Mutational analysis of a minibinder against putative oocyte-secreted protein 1 homolog

The target was putative oocyte-secreted protein 1 homolog, from Eutheria.

Target sequence: MKTILGFKGLFYLHSLIWTCAGDWSAIQVHCTQFWFFARIKPTIFYNLYVNPDEVFLGDGCHVTHVLPNVYYEFFYHPHDCGIVTQPLQEVLLLKTKIRYISRDSTVRSEMPLSCVVHKQKCQ

Starting binder sequence: SVKEELIEVIKKALKDLREIIKNNFSKKAVDNLQINMRDAAMKLQDPSIEKLMKSYTKFMKQYRKTDKSDKKALKKITKQFMKDLRKILKEAKQ

Computed backbone of the complex, before any changes:
Amino acid sequence: MKTILGFKGLFYLHSLIWTCAGDWSAIQVHCTQFWFFARIKPTIFYNLYVNPDEVFLGDGCHVTHVLPNVYYEFFYHPHDCGIVTQPLQEVLLLKTKIRYISRDSTVRSEMPLSCVVHKQKCQ
Amino acid sequence: SVKEELIEVIKKALKDLREIIKNNFSKKAVDNLQINMRDAAMKLQDPSIEKLMKSYTKFMKQYRKTDKSDKKALKKITKQFMKDLRKILKEAKQ
Repeated sequence: MKTILGFKGLFYLHSLIWTCAGDWSAIQVHCTQFWFFARIKPTIFYNLYVNPDEVFLGDGCHVTHVLPNVYYEFFYHPHDCGIVTQPLQEVLLLKTKIRYISRDSTVRSEMPLSCVVHKQKCQ
Repeated sequence: SVKEELIEVIKKALKDLREIIKNNFSKKAVDNLQINMRDAAMKLQDPSIEKLMKSYTKFMKQYRKTDKSDKKALKKITKQFMKDLRKILKEAKQ
């Protein structure tokens, strides 16, 4: 375990965990060799509230669904959207990004994503 | 069992596709198929879903490229997907 030793470790660490859980909960990524799923909040980029037509997966894949509690989902095949497949020893690493492209300005941002596909024996 | 779950997913998808045609490709009907397919894929998480996911992916690519005012073209790609699903269903029951 890598401890972020501040000078006020316990309280500061608790605040960091809560902050990370909040930031971490702003994006969910899941995948298999047959599908790639990501779910994001519109606030995923600092100081931005993105619209669904301003955010893309990989090379230009649109949001596939907008949930009632204001989440945006991407559900695509791992060979779509320019998602990169990198074989490693016992796993496949899928690499891509969430891209923000403002309609009203020159503001652009990216957030790299990765997802590990574990291969199971005896299937 | 995984086999029984796959059969139910395919039957549900066929029902959703019939509803899409019946409702003239309304956004709500198409969204319902997408949600159900996503939920099934995430729940099942088994290699047996491969053919279903490939067929679904092919259909969604065709759907996205098709002019939504061209209902004849939309119906054609949908019926082809339904045909693919019936084949997968028959194989799953064997």

All structures and binding outcomes described here were computed, and none was measured experimentally.

Step 1. Tyr56Glu, in helix 3 of the binder, was predicted to weaken binding greatly relative to the starting design. Tyr56 had rested against target Phe75, whereas the mutant could not be placed reliably on the target. A charged carboxylate was presumably a poor substitute for an aromatic ring beside this nonpolar residue. The starting design remained the incumbent.

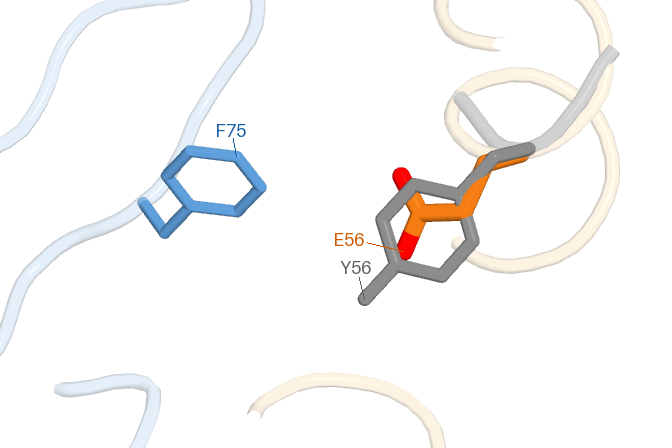
Tyr56Glu superimposed on the earlier design's pose near target Phe75, with the old side chain in gray, the new one in orange and the target in blue. Only one of the repeated predictions is pictured each time, with dashes for its possible hydrogen bonds; the text follows the consensus of the predictions, so the two can differ.

Step 2. Arg38Tyr/Arg64Tyr was predicted to weaken binding sharply. Binder Arg38, in helix 2, had lain against target Phe37 and Phe75 and formed a salt bridge with Glu73, despite the nearby positive charge of target Arg39. Binder Arg64, in helix 3, had contacted target Tyr76. The mutant gave no dependable complex and was discarded. Loss of the salt bridge may have contributed, but the two mutations were not separated.

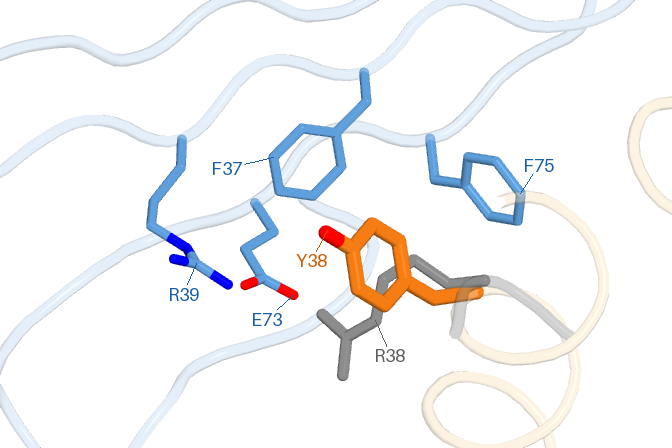
Arg38Tyr with target Phe37, Arg39, Glu73 and Phe75.

Step 3. A large weakening of binding was predicted for Asp31Ser/Glu50Val. In the incumbent, Asp31 of helix 2 only grazed target His65, while Glu50 of helix 3 lay against target Phe34. The short, branched valine may have been unable to reproduce that packing, although the mutant had no well-defined binding mode in which to check this. Neither mutation was kept.

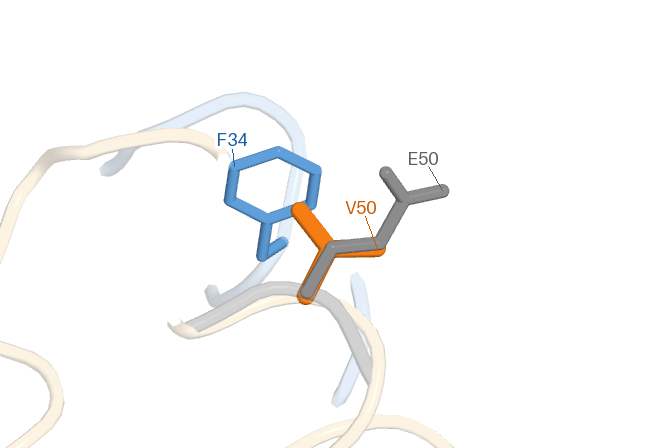
Glu50Val overlaid on the earlier design's pose beside target Phe34.

Step 4. Glu50Ile alone was predicted to weaken binding severely and was rejected. No reliable complex emerged, even though a hydrophobic residue might have seemed a natural partner for target Phe34. Together with step 3, this suggested that the site suited the flexible, helix-compatible glutamate better than a nonpolar side chain branched close to the backbone.

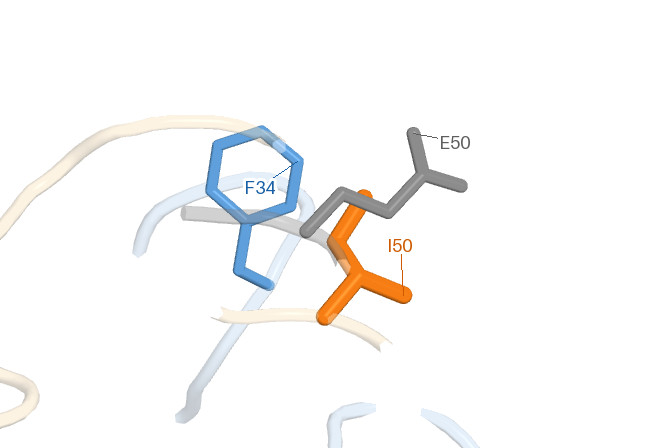
Glu50Ile beside target Phe34.

Step 5. With Ile35His, in helix 2, binding was predicted to weaken greatly. The isoleucine had packed against target His65, and its replacement left the binder's placement uncertain. The more polar imidazole ring probably could not supply the same aliphatic surface. The starting design was again retained.

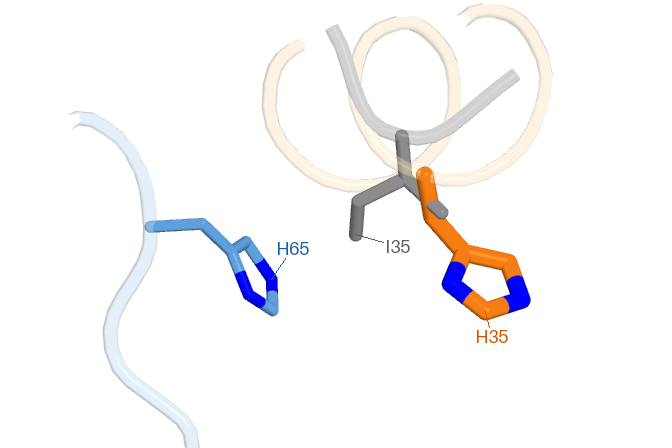
Ile35His beside target His65.

Step 6. Gln34Tyr, also in helix 2, was predicted to strengthen binding. Glutamine had made only marginal contact with target Thr64. Tyrosine formed hydrogen bonds to target Thr64 and Glu73 and packed against Thr64, His65 and Phe75, so a ring bearing a hydroxyl appeared well matched to this partly polar, partly aromatic patch. Binder Met42 lost its contact with target His30, as did binder Met53 with target Phe34. The mutant became the incumbent.

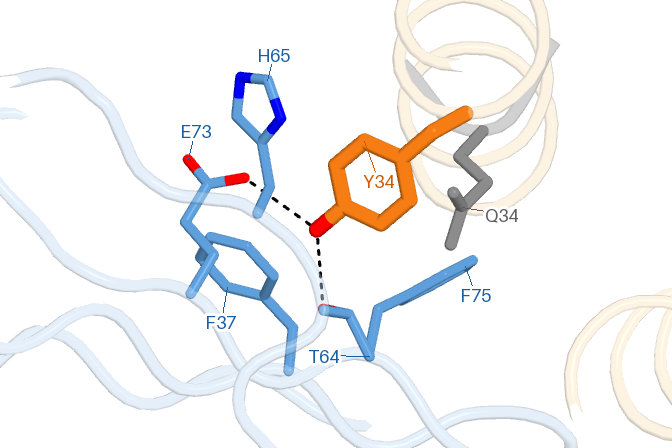
Gln34Tyr among target Phe37, Thr64, His65, Glu73 and Phe75.

Step 7. Met42Trp/Gln45Ser was predicted to leave binding essentially unchanged. In helix 2, tryptophan preserved the methionine's contacts with target Trp35 and Phe37 and also reached His30. In the following binder loop, serine only brushed target Thr32, against which glutamine had packed. A gain and a loss may have cancelled, or both may have mattered little. The pair was not adopted.

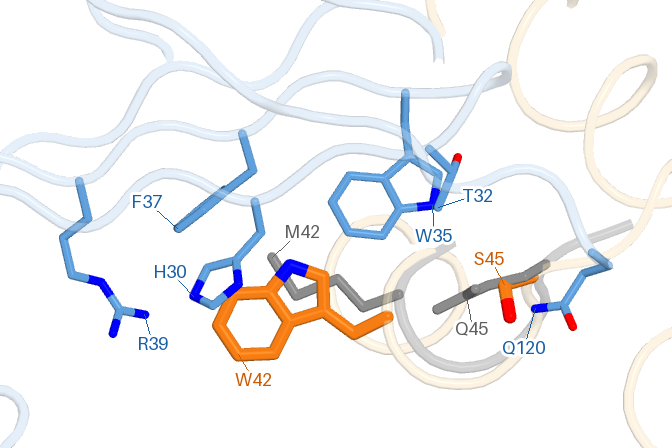
Met42Trp/Gln45Ser with target His30, Thr32, Trp35, Phe37, Arg39 and Gln120.

Step 8. Arg38His/Gln45Ala was predicted to weaken binding substantially, and the incumbent stood. The mutant could not be positioned with confidence. Histidine probably lacked the reach and flexibility with which arginine spanned target Phe37, Glu73 and Phe75, while alanine removed most of the side chain that had met target Thr32. The share of each mutation was unresolved.

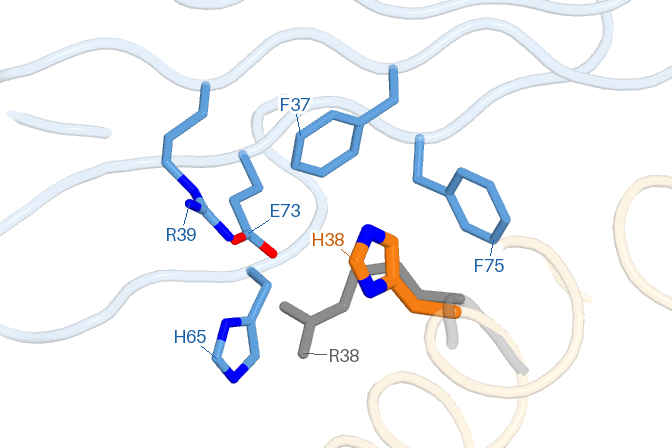
Arg38His with target Phe37, Arg39, His65, Glu73 and Phe75.

Step 9. On its own, Arg38Asn was predicted to weaken binding drastically. No credible complex was obtained, which showed that a change at this position alone could disrupt the modelled interface. Asparagine could not form the salt bridge to target Glu73 and was probably too short to cover target Phe37 and Phe75. The binder kept Arg38.

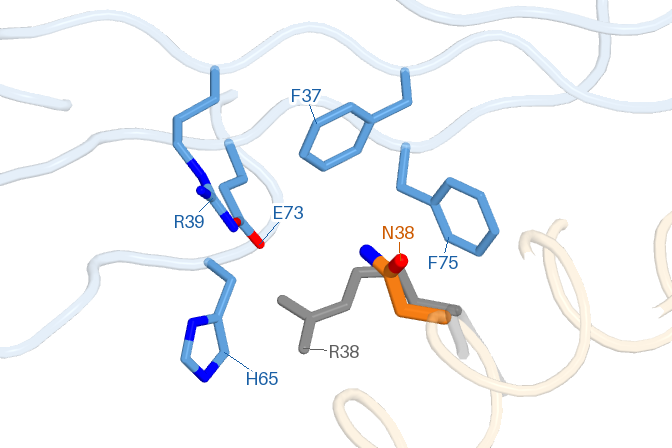
Arg38Asn with target Phe37, Arg39, His65, Glu73 and Phe75.

Step 10. Binding was predicted to weaken with Met42Glu/Lys61Tyr, which was set aside. Binder Met42 had packed against target Trp35 and Phe37, but glutamate only skimmed Phe37 and Arg39. In helix 3, tyrosine replaced the lysine's salt bridge to target Asp80 with simple packing. Either the lost nonpolar contact or the lost charge pair could have been responsible, and renewed contact between binder Arg64 and target Tyr76 did not compensate.

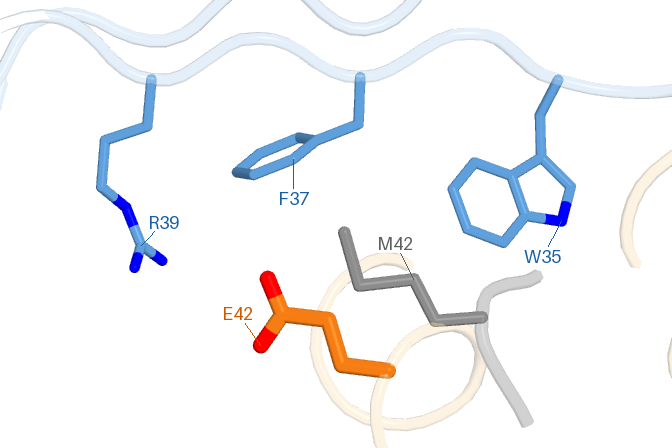
Met42Glu near target Trp35, Phe37 and Arg39.

Step 11. Asp31Gln/Thr57Ser was predicted to strengthen binding greatly. Binder residue 31 lay against target His65 both before and after. In helix 3, Thr57 had scarcely reached target His77 and Asp80, whereas serine formed a hydrogen bond to Asp80. Binder Asp46 and Met53 also gained contact with target Phe34, and binder Arg64 with target Tyr76. The hydrogen bond was a plausible contributor, but so was removal of the charge at position 31. Both mutations joined Gln34Tyr in the incumbent.

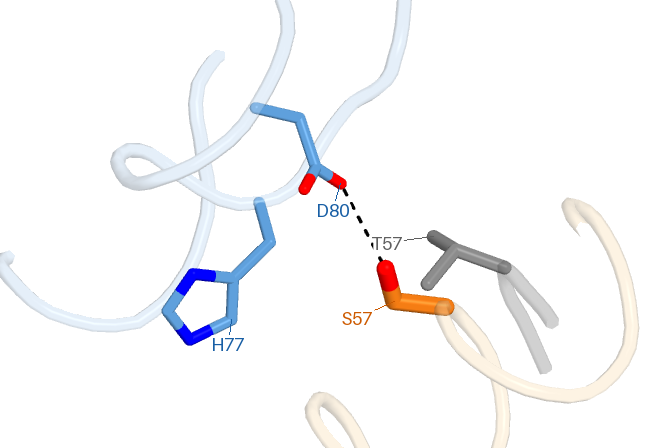
Thr57Ser near target His77 and Asp80.

Step 12. Lys54Arg/Ser57Thr, both in helix 3, was predicted to weaken binding sharply and was not kept. Restoring threonine removed the hydrogen bond to target Asp80. Lysine had only grazed target His77, and arginine did no more with His77 and His79. Target Phe34 lost binder Asp46 and Met53 but gained Pro47, and binder Lys61 came to rest against target Asp80. The result supported a preference for serine over threonine, without excluding a cost from the arginine.

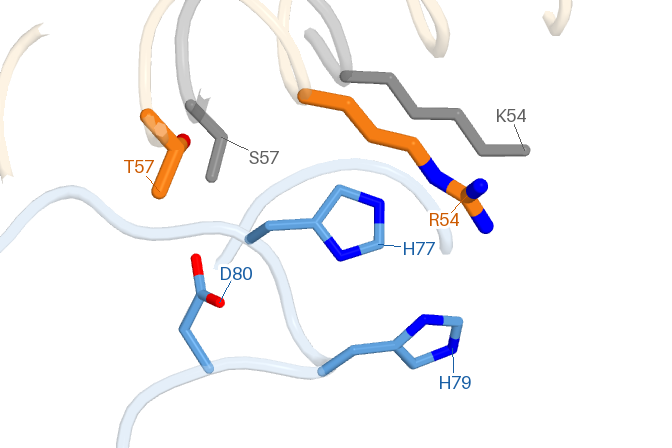
Lys54Arg/Ser57Thr with target His77, His79 and Asp80.

Step 13. No appreciable change in binding was predicted for Gln45Ile/Lys54Glu. Binder Gln45 had no persistent target contact in this incumbent, and isoleucine merely brushed target Thr32. Binder residue 54 stayed at the fringe of target His77 despite the charge reversal, and binder Pro47 replaced Asp46 against target Phe34. These side chains appeared too loosely engaged to matter much, and the incumbent was unchanged.

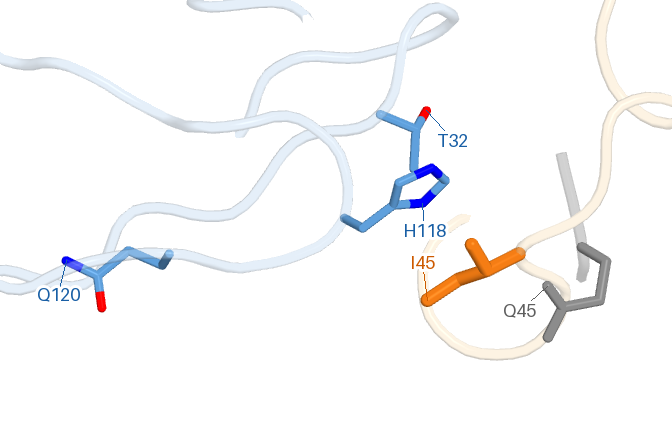
Gln45Ile with target Thr32, His118 and Gln120.

Step 14. Arg38Gln/Arg64Phe was predicted neither to strengthen nor to weaken binding noticeably. Glutamine lost the salt bridge to target Glu73, but still covered Phe37 and Phe75 and placed no positive charge near target Arg39. Binder residue 64 moved from target Tyr76 to His62, Val63 and Thr64. Binder Pro47 and Ile49 replaced Asp46 at target Phe34, and binder Glu50 gained a hydrogen bond to target His77. Binder Tyr34 lost its hydrogen bond to target Thr64, and binder Ala41 its packing on target Trp35. Reach may therefore have mattered more than charge at position 38, although Phe64 or the mutations from step 11 could have masked a loss. The pair was not carried forward.

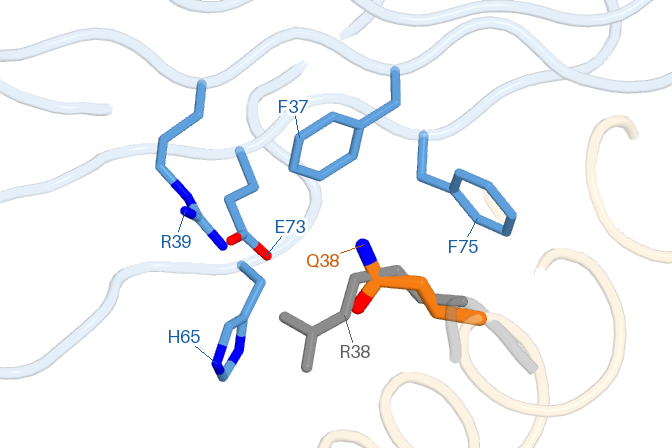
Arg38Gln with target Phe37, Arg39, His65, Glu73 and Phe75.

Step 15. Asp46Gly/Ser57Glu was predicted to weaken binding severely. Glycine gave up the binder loop's contact with target Phe34. Glutamate lay against target His77 but put a negative charge beside target Asp80, where serine had made a hydrogen bond. Binder Met53 also disengaged from target Phe34 and Trp35. Repulsion and a looser loop were both plausible causes, and the incumbent was retained.

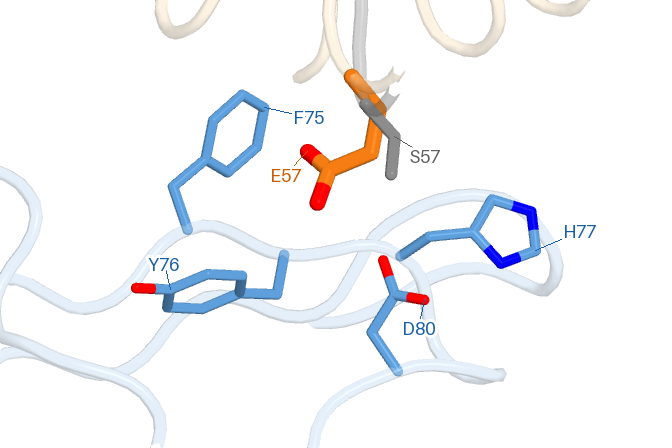
Ser57Glu with target Phe75, Tyr76, His77 and Asp80.

Step 16. For Ile35Ala/Ala41Asp, both in helix 2, binding was predicted to weaken greatly. Binder Ile35 had only lightly touched target His65 in this incumbent, whereas Ala41 sat against target Trp35 and Phe75 and made a backbone hydrogen bond to Trp35. The mutant had no reliable placement and was discarded. Forcing a larger, charged group between aromatic residues seemed the likelier cause, although step 5 had shown that position 35 was also sensitive.

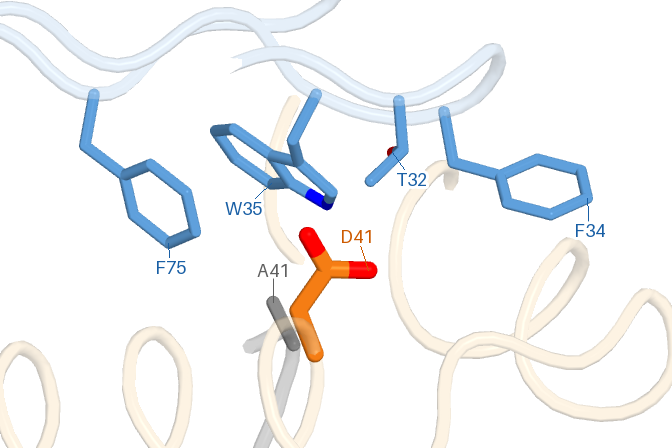
Ala41Asp with target Thr32, Phe34, Trp35 and Phe75.

Step 17. Lys54Asn/Ser57Phe was predicted to strengthen binding. Asparagine formed a hydrogen bond to target His77, which lysine had only grazed. Phenylalanine gave up the serine's hydrogen bond to target Asp80 and nestled against target Trp35, Phe75, Tyr76 and His77. Binder Pro47 again replaced Asp46 at target Phe34. Aromatic packing and the new hydrogen bond apparently outweighed the losses, though neither mutation was tested alone. Both entered the incumbent.

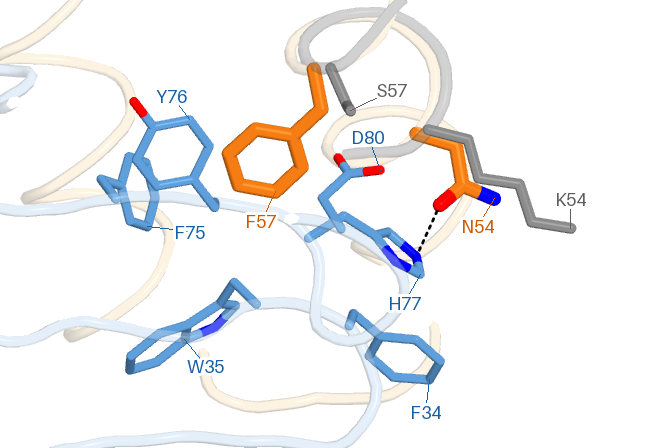
Lys54Asn/Ser57Phe with target Phe34, Trp35, Phe75, Tyr76, His77 and Asp80.

The best design overall was that of step 17. It differed from the start by Asp31Gln/Gln34Tyr/Lys54Asn/Thr57Phe and was predicted to bind far more strongly, with a confidently modelled interface.

Final binder sequence: SVKEELIEVIKKALKDLREIIKNNFSKKAVQNLYINMRDAAMKLQDPSIEKLMNSYFKFMKQYRKTDKSDKKALKKITKQFMKDLRKILKEAKQ

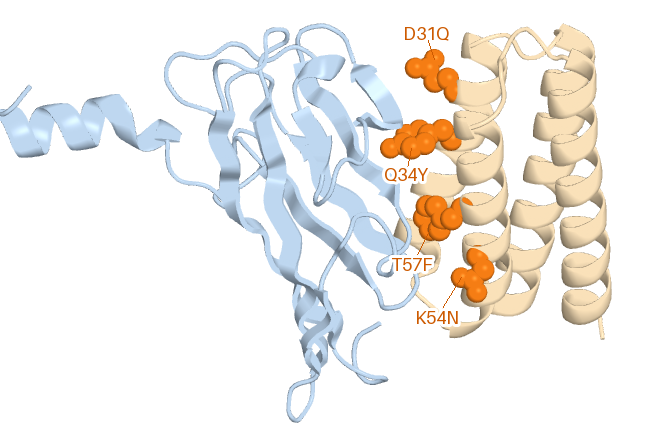
The final complex, with the target in pale blue, the binder in pale orange and side chains that differ from the start as orange spheres.

Overall, the predictions favored a binder that covered the target's aromatic strand residues Trp35, Phe37, Phe75 and Tyr76 and paired with the polar groups around them. On binder helix 2, this meant a hydroxyl-bearing ring at position 34 for target Thr64 and Glu73, an aliphatic residue at 35, a small one at 41 and a sizeable hydrophobic one at 42. Position 38 suited a long, flexible side chain: arginine or, in one combination, glutamine.

On binder helix 3, the predictions favored Glu50 and Met53 against target Phe34, Tyr56 against target Phe75, and Lys61 opposite target Asp80. Phenylalanine at position 57 fared best, together with a hydrogen-bonding asparagine at 54, followed by serine at 57, although every change there came with a second mutation.

The predictions disfavored glutamate at binder position 56, histidine at 35, asparagine at 38 and isoleucine at 50, each tested alone. Paired mutations also argued against rings at 38, valine at 50 and acidic residues at 41, 42 and 57. The most consistent feature to avoid was a new negative charge against the target's aromatic surface or beside its Asp80.